Engineer: A loop glutamate on our target, adenosylcobinamide kinase from Eubacteriales, meets two arginines of the starting nanobody.

Target: MIFITGGQAQGKTEFAYSFFQDKDIAAADGRCSGYGEALEAELILHLECYVLRLMQEGTDPAVFAGELIEKNGGAVVVADEIGCGIVPADAFAREYREKDGRVCQKIAAFSDEVYRVVCGLGSRIK

Nanobody: QVQLVESGGGLVQAEGSLRLSCLVSGDVGRHYTLGWYRQAPGKQREFVARIFPAGGIKYADSVRGRFTISKDNSKKTLYLQMGSLQPEDTAVYYCRLTNGRAYWGQGTQVTVSS

A model of the two together, with the target as the first chain:
Amino acid sequence: MIFITGGQAQGKTEFAYSFFQDKDIAAADGRCSGYGEALEAELILHLECYVLRLMQEGTDPAVFAGELIEKNGGAVVVADEIGCGIVPADAFAREYREKDGRVCQKIAAFSDEVYRVVCGLGSRIK
Amino acid sequence: QVQLVESGGGLVQAEGSLRLSCLVSGDVGRHYTLGWYRQAPGKQREFVARIFPAGGIKYADSVRGRFTISKDNSKKTLYLQMGSLQPEDTAVYYCRLTNGRAYWGQGTQVTVSS
């Protein structure tokens, strides 16, 4: 697994595509794709959106992270950083920050390589 | 070093059958996807079939019901059984492995005569 993280609009998606050398790949997008599609994808975009959707449905996002590792451990996974800066006042936003952080830690720990993308530049941090 | 070597291509008559093989060597890790792609003359490379690490299988609509993808882990070999071959199936067939990165074989020519 390769895990790619960074701030919103930093060029993570284009950086992720560079690992495949083509655009004809099975991609799943956490903003609109089903959870089952992520288990059959070569590229998973917006992992943070899958976490949010699972929380809204009352499901533990850590279970989904475990399924990705077990059933699709060869994927490239992309997530926006959401846990930076001042702690939110809203209880749900604090819970989301915490659960997304735990999921990202689990994915990063399993991954062979981890990158942070800033201004279109990927830096390997694992 | 990951290497993929295709074999089993050749000339076959329409409605015929052919079996492609792809020998996988090197350190590919525990979790990887294997697949077949093809490129006809003057066309872009297109997806044919894929096996995911957990054993899920996907086919392109153009080959569903005619082609069967399989693997033998003990032989480190990926297969494509092609049946009911038509002239439009004429292409170079490539084996692909993805484990976060993509690796390609050299390709094997399949020619279907009418």

Analyst: That is target E42, paired with binder R50 and R96, numbering sequentially along each chain. All the structures and binding outcomes here are computed predictions, not measurements.

Engineer: What does P53->R do? This CDR2 proline only grazes target K71 and N72.

Analyst: It ranks far lower, with no reliable binding pose. Arginine may crowd the loop or repel K71.

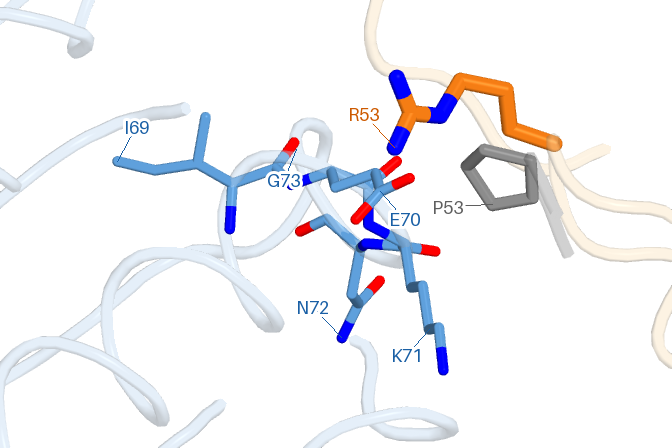
P53->R near target K71 and N72, with the old side chain gray, the new orange and target residues blue. Dashes in these pictures mark polar contacts in a single prediction; the text follows the consensus of the predictions, so the two can differ.

Engineer: And R96->S + G100->S, in CDR3? R96 forms salt bridges with target D22 and E42, while G100 bonds backbone to backbone with target G74.

Analyst: The pair is predicted to be very harmful, and the placement becomes uncertain. Losing the charge is a plausible cause, though the swaps aren't separated.

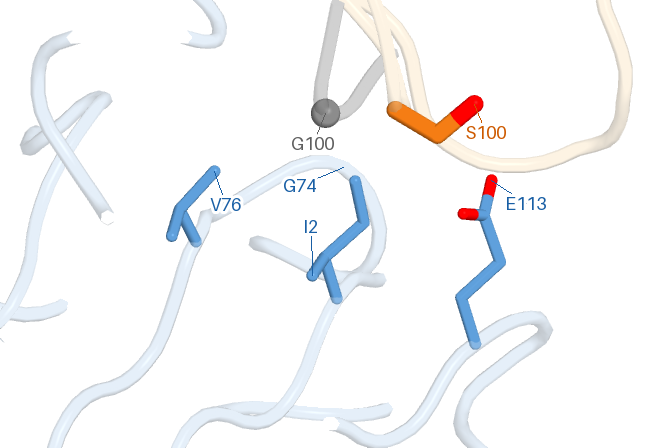
G100->S near target I2 and G74.

Engineer: What about R96->T alone, at those same salt bridges?

Analyst: It ranks much lower, without a dependable pose. Threonine is short and neutral, suggesting this acidic patch needs arginine's reach and charge.

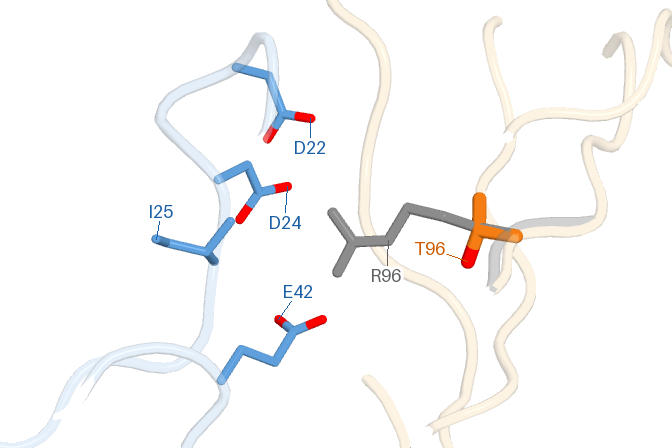
R96->T near target D22 and E42.

Engineer: How about F52->L + A54->T? These CDR2 residues rest against target E40 and K71, respectively.

Analyst: The design drops far down the ranking. No clear pose emerges, so I can't assign the loss to either swap.

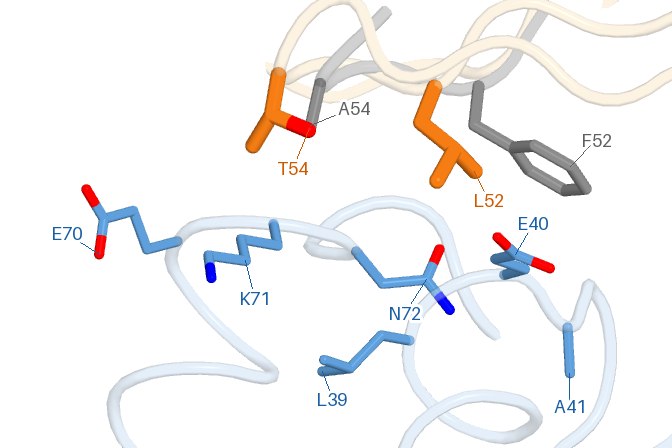
F52->L + A54->T near target E40 and K71.

Engineer: Take T33->H + F52->G. T33, in CDR1, has no steady contact, and F52 lies against target E40.

Analyst: This ranks higher and becomes the template. H33 hydrogen-bonds to the backbone of target E40 and A41 and presses against A41 and E42, while G52 only brushes E40. Binder H31 gains contact with target E70, K71 and N72, although A54 leaves K71. Removing the phenyl ring may make room for histidine, but neither swap is tested alone.

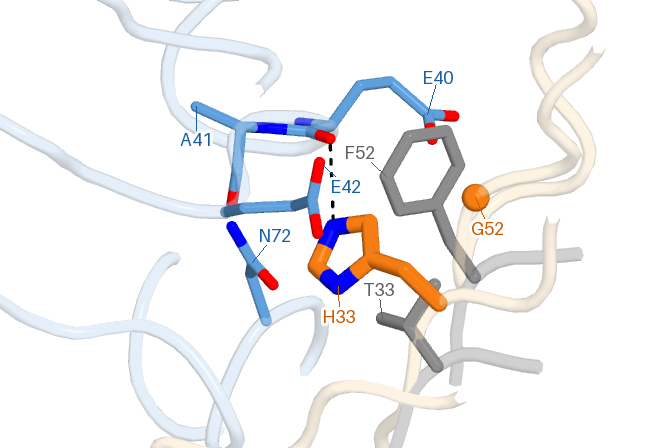
T33->H + F52->G near target E40, A41 and E42.

Engineer: What of R50->D? In this template, the CDR2 arginine leans on target A26 and E42.

Analyst: It is predicted to be strongly harmful, with no trustworthy pose. Aspartate probably brings a repelling charge close to E42.

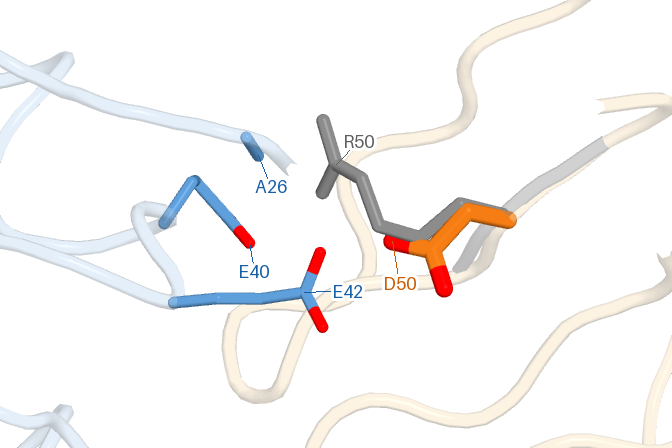
R50->D near target A26 and E42.

Engineer: And H31->S + G52->K? H31, in CDR1, lies along target E70 through G73, bonding to the backbone at both ends. G52 skims target E40.

Analyst: Together they rank far lower, and the pose is unresolved. Serine may cover too little of that stretch, lysine may not fit, or both.

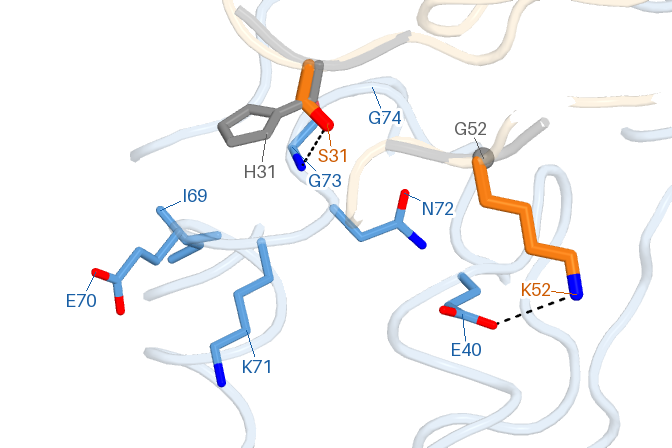
H31->S + G52->K near target E40 and E70 through G73.

Engineer: Consider H33->N + G100->N. H33 holds the backbone of target E40 and A41, and G100 that of G74.

Analyst: The ranking falls steeply, and no convincing complex forms. Asparagine can hydrogen-bond but lacks histidine's ring for packing, which might matter. Position 100 could equally be responsible.

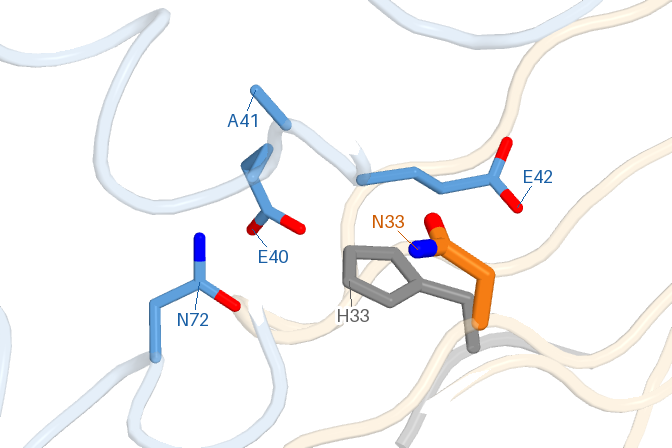
H33->N near target E40, A41 and E42.

Engineer: What happens with R96->H + N99->T? R96 pairs with target E42, and N99 hardly reaches target G74.

Analyst: They are predicted to do great harm, leaving the placement in doubt. Histidine is shorter and mostly neutral, so this fits the earlier losses at 96, though T99 may contribute.

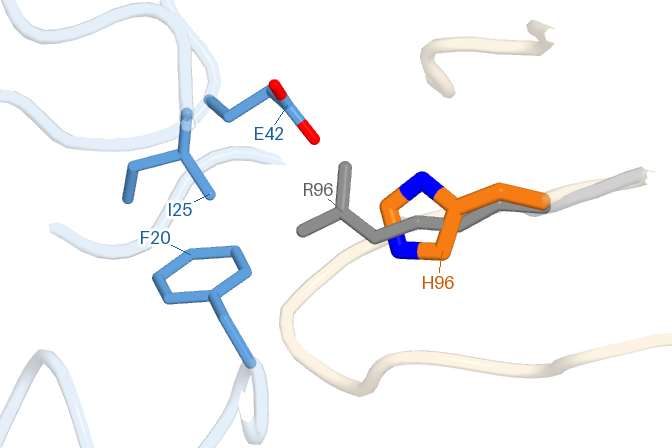
R96->H near target F20, I25 and E42.

Engineer: How does A102->Y fare? This CDR3 alanine shares a backbone hydrogen bond with target F19 and nestles against F20.

Analyst: It ranks lower. Tyrosine contacts target F20 and Q21 and bonds to D22, but the F19 backbone bond disappears. Binder T98 also loses target F20, and H31 its bond to target G73. The ring seems to displace the loop.

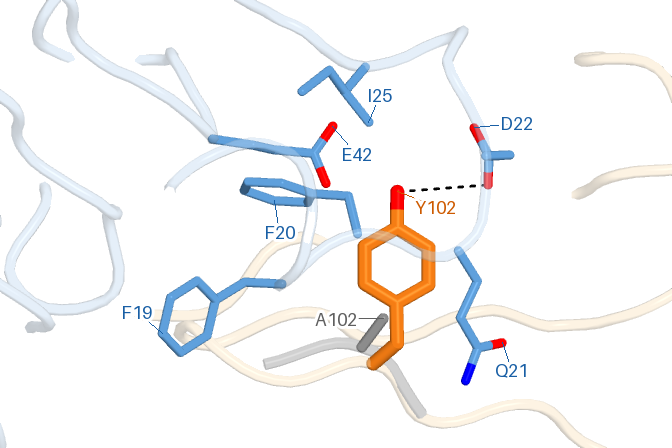
A102->Y near target F19, F20, Q21 and D22.

Engineer: And P53->L, with the proline now sitting against target N72?

Analyst: It is predicted to be harmful. Leucine contacts target K71 instead. Binder H33 gains a bond to N72 and R96 regains target D22, but H31 loses target E70 and K71. Proline may keep the neighboring loops well positioned.

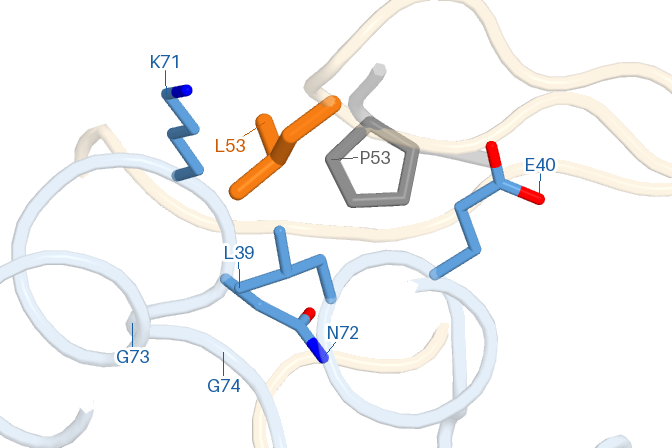
P53->L near target K71 and N72.

Engineer: What about T98->A + G100->Q, in CDR3? T98 touches target F20 and E42, hydrogen-bonding to the latter. G100 has its backbone bond to target G74.

Analyst: The pair is predicted to be helpful and makes the new template. A98 keeps only the E42 packing. Q100 retains the G74 bond, lies against target M1 and I2, and bonds to their backbone and to target D112. Binder A54 gains a backbone bond with target E40, while H33 loses its bond to A41. Glutamine's long reach may explain the gain, but its share isn't isolated.

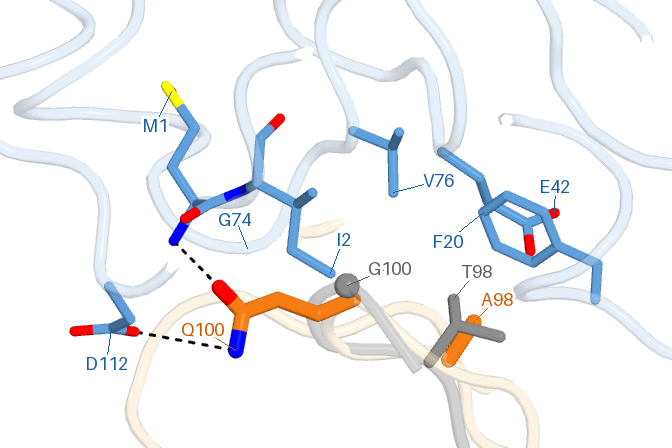
T98->A + G100->Q near target M1, I2, E42, G74 and D112.

Engineer: Then A54->S, where alanine has that backbone bond with target E40?

Analyst: It ranks higher, so the template takes it. Serine keeps the bond and adds another to E40, likely because a small hydroxyl suits the carboxylate. That apparently outweighs lost contacts from binder H33 and G56 to E40, and from W104 to target Q21.

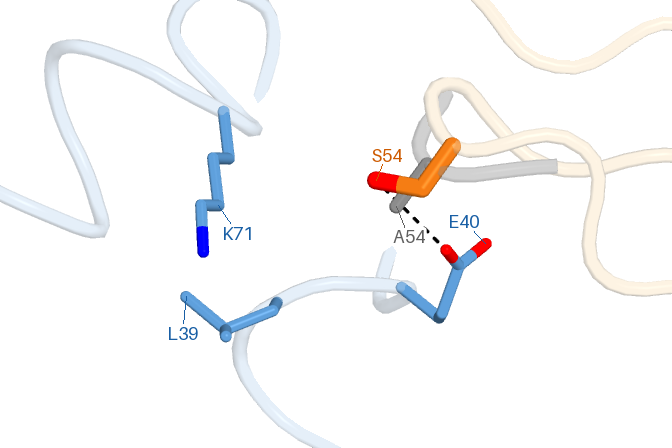
A54->S near target L39, E40 and K71.

Engineer: What does G52->R give, with glycine scarcely meeting target E40?

Analyst: A much lower rank and no credible pose, despite the complementary charge. With H33 present, there may be little room for a long side chain.

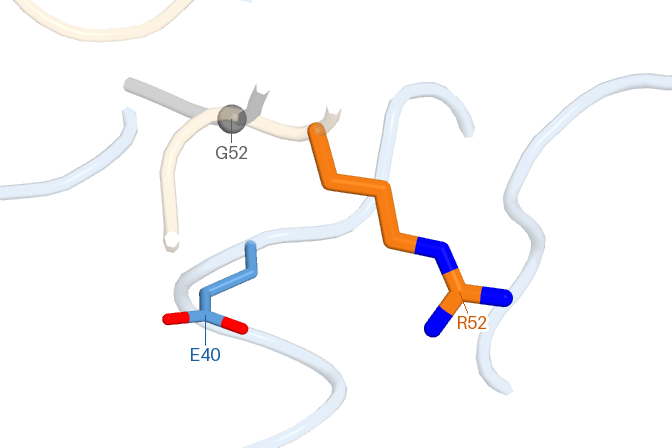
G52->R near target E40.

Engineer: And R101->Y? This CDR3 arginine rests on target F19 and forms a salt bridge with E113.

Analyst: That is predicted to be severely harmful. Tyrosine contacts target I2 and hydrogen-bonds to E113, but gives up F19 and the charge pairing. Binder R45 also loses its salt bridge with target D22. A neutral bond and scattered new packing seem poor compensation.

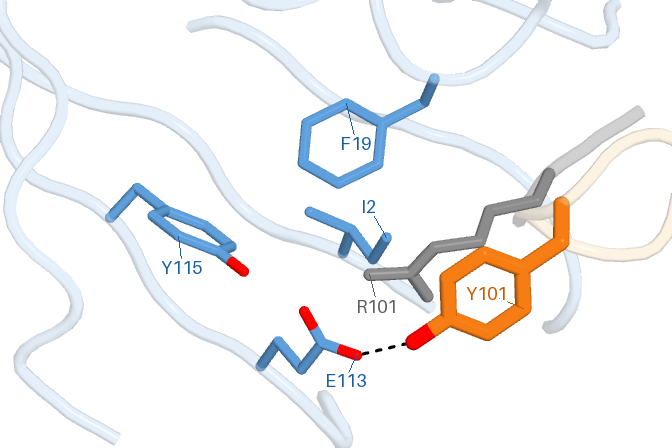
R101->Y near target I2, F19 and E113.

Engineer: How about S54->L + R96->I? S54 bonds to target E40, and R96 pairs with target E42.

Analyst: This lands far below the template, with no settled pose. Both swaps put hydrocarbon where a carboxylate had a polar partner, so either could be costly.

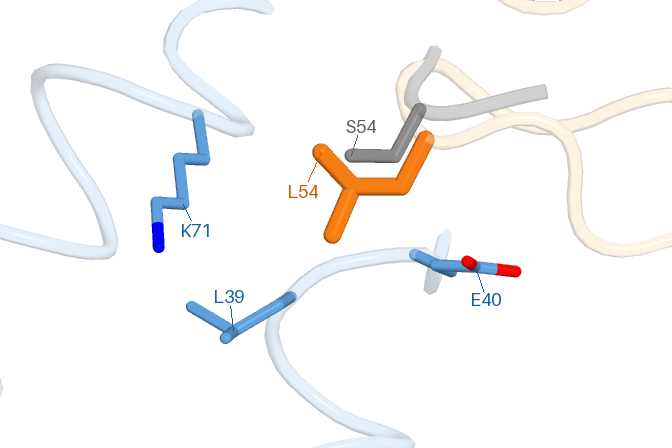
S54->L near target L39, E40 and K71.

Engineer: Take G56->S, in CDR2, where glycine makes only glancing contact with target E40.

Analyst: The swap is predicted to be helpful and joins the template. S56 hydrogen-bonds to E40 with no other contact changes, so the added hydroxyl probably explains it.

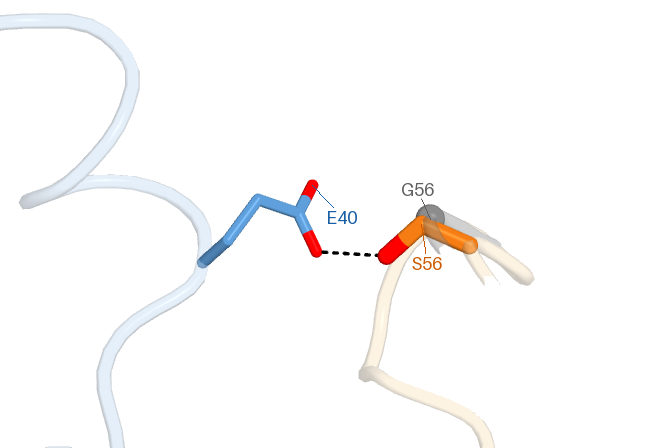
G56->S near target E40.

Engineer: And S56->Y + A102->W? S56 has that E40 bond, and A102 sits against target F19 and F20.

Analyst: They rank far lower, and the binder finds no reliable placement. Either ring might crowd the interface, as tyrosine seemed to at 102.

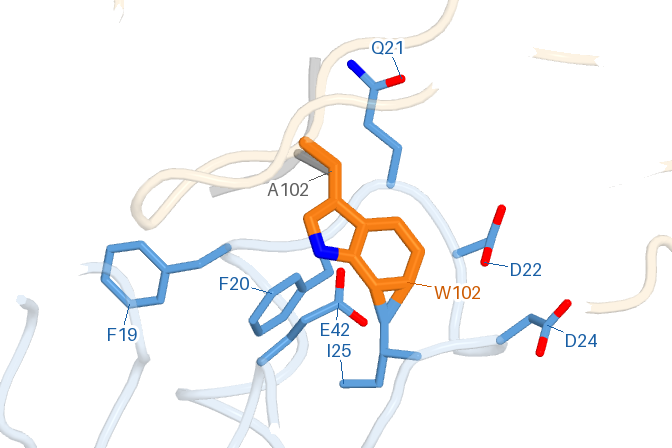
A102->W near target F19, F20 and Q21.

Engineer: Which design comes out best?

Analyst: The one carrying T33->H + F52->G + A54->S + G56->S + T98->A + G100->Q. It ranks far higher than the start, with a confidently predicted interface.

Its sequence: QVQLVESGGGLVQAEGSLRLSCLVSGDVGRHYHLGWYRQAPGKQREFVARIGPSGSIKYADSVRGRFTISKDNSKKTLYLQMGSLQPEDTAVYYCRLANQRAYWGQGTQVTVSS

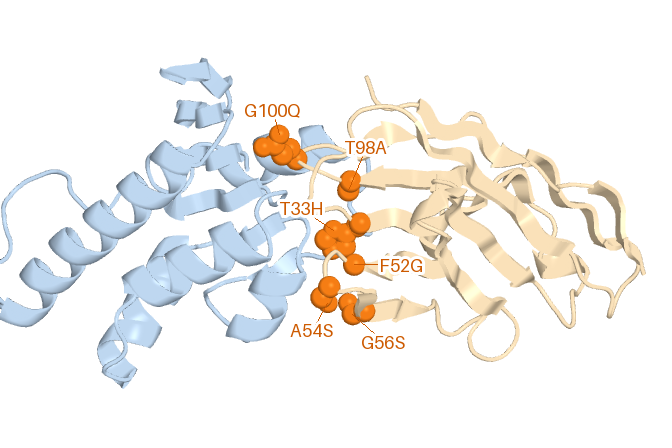
The whole final complex, with the target pale blue, the binder pale orange and changed side chains as orange spheres.

Engineer: So what does this target want from a binder?

Analyst: The predictions favor arginines at binder 96 and 101, pairing with target E42 and E113, and small hydroxyls at 54 and 56 for target E40. They favor keeping R50 against target A26, P53 in CDR2, and a small residue at 102, where the backbone meets target F19.

Histidines at binder 31 and 33 grip the target backbone around G73 and E40, and Q100 reaches target M1 and D112, though these are only tested in paired swaps, as is A98. Framework Y37, R45, F47 and W104 add untested contacts with target Q21, D22 and D24.

The predictions argue against neutral replacements at 96 or 101, an acid at 50, long basic side chains at 52 or 53, and large rings at 102.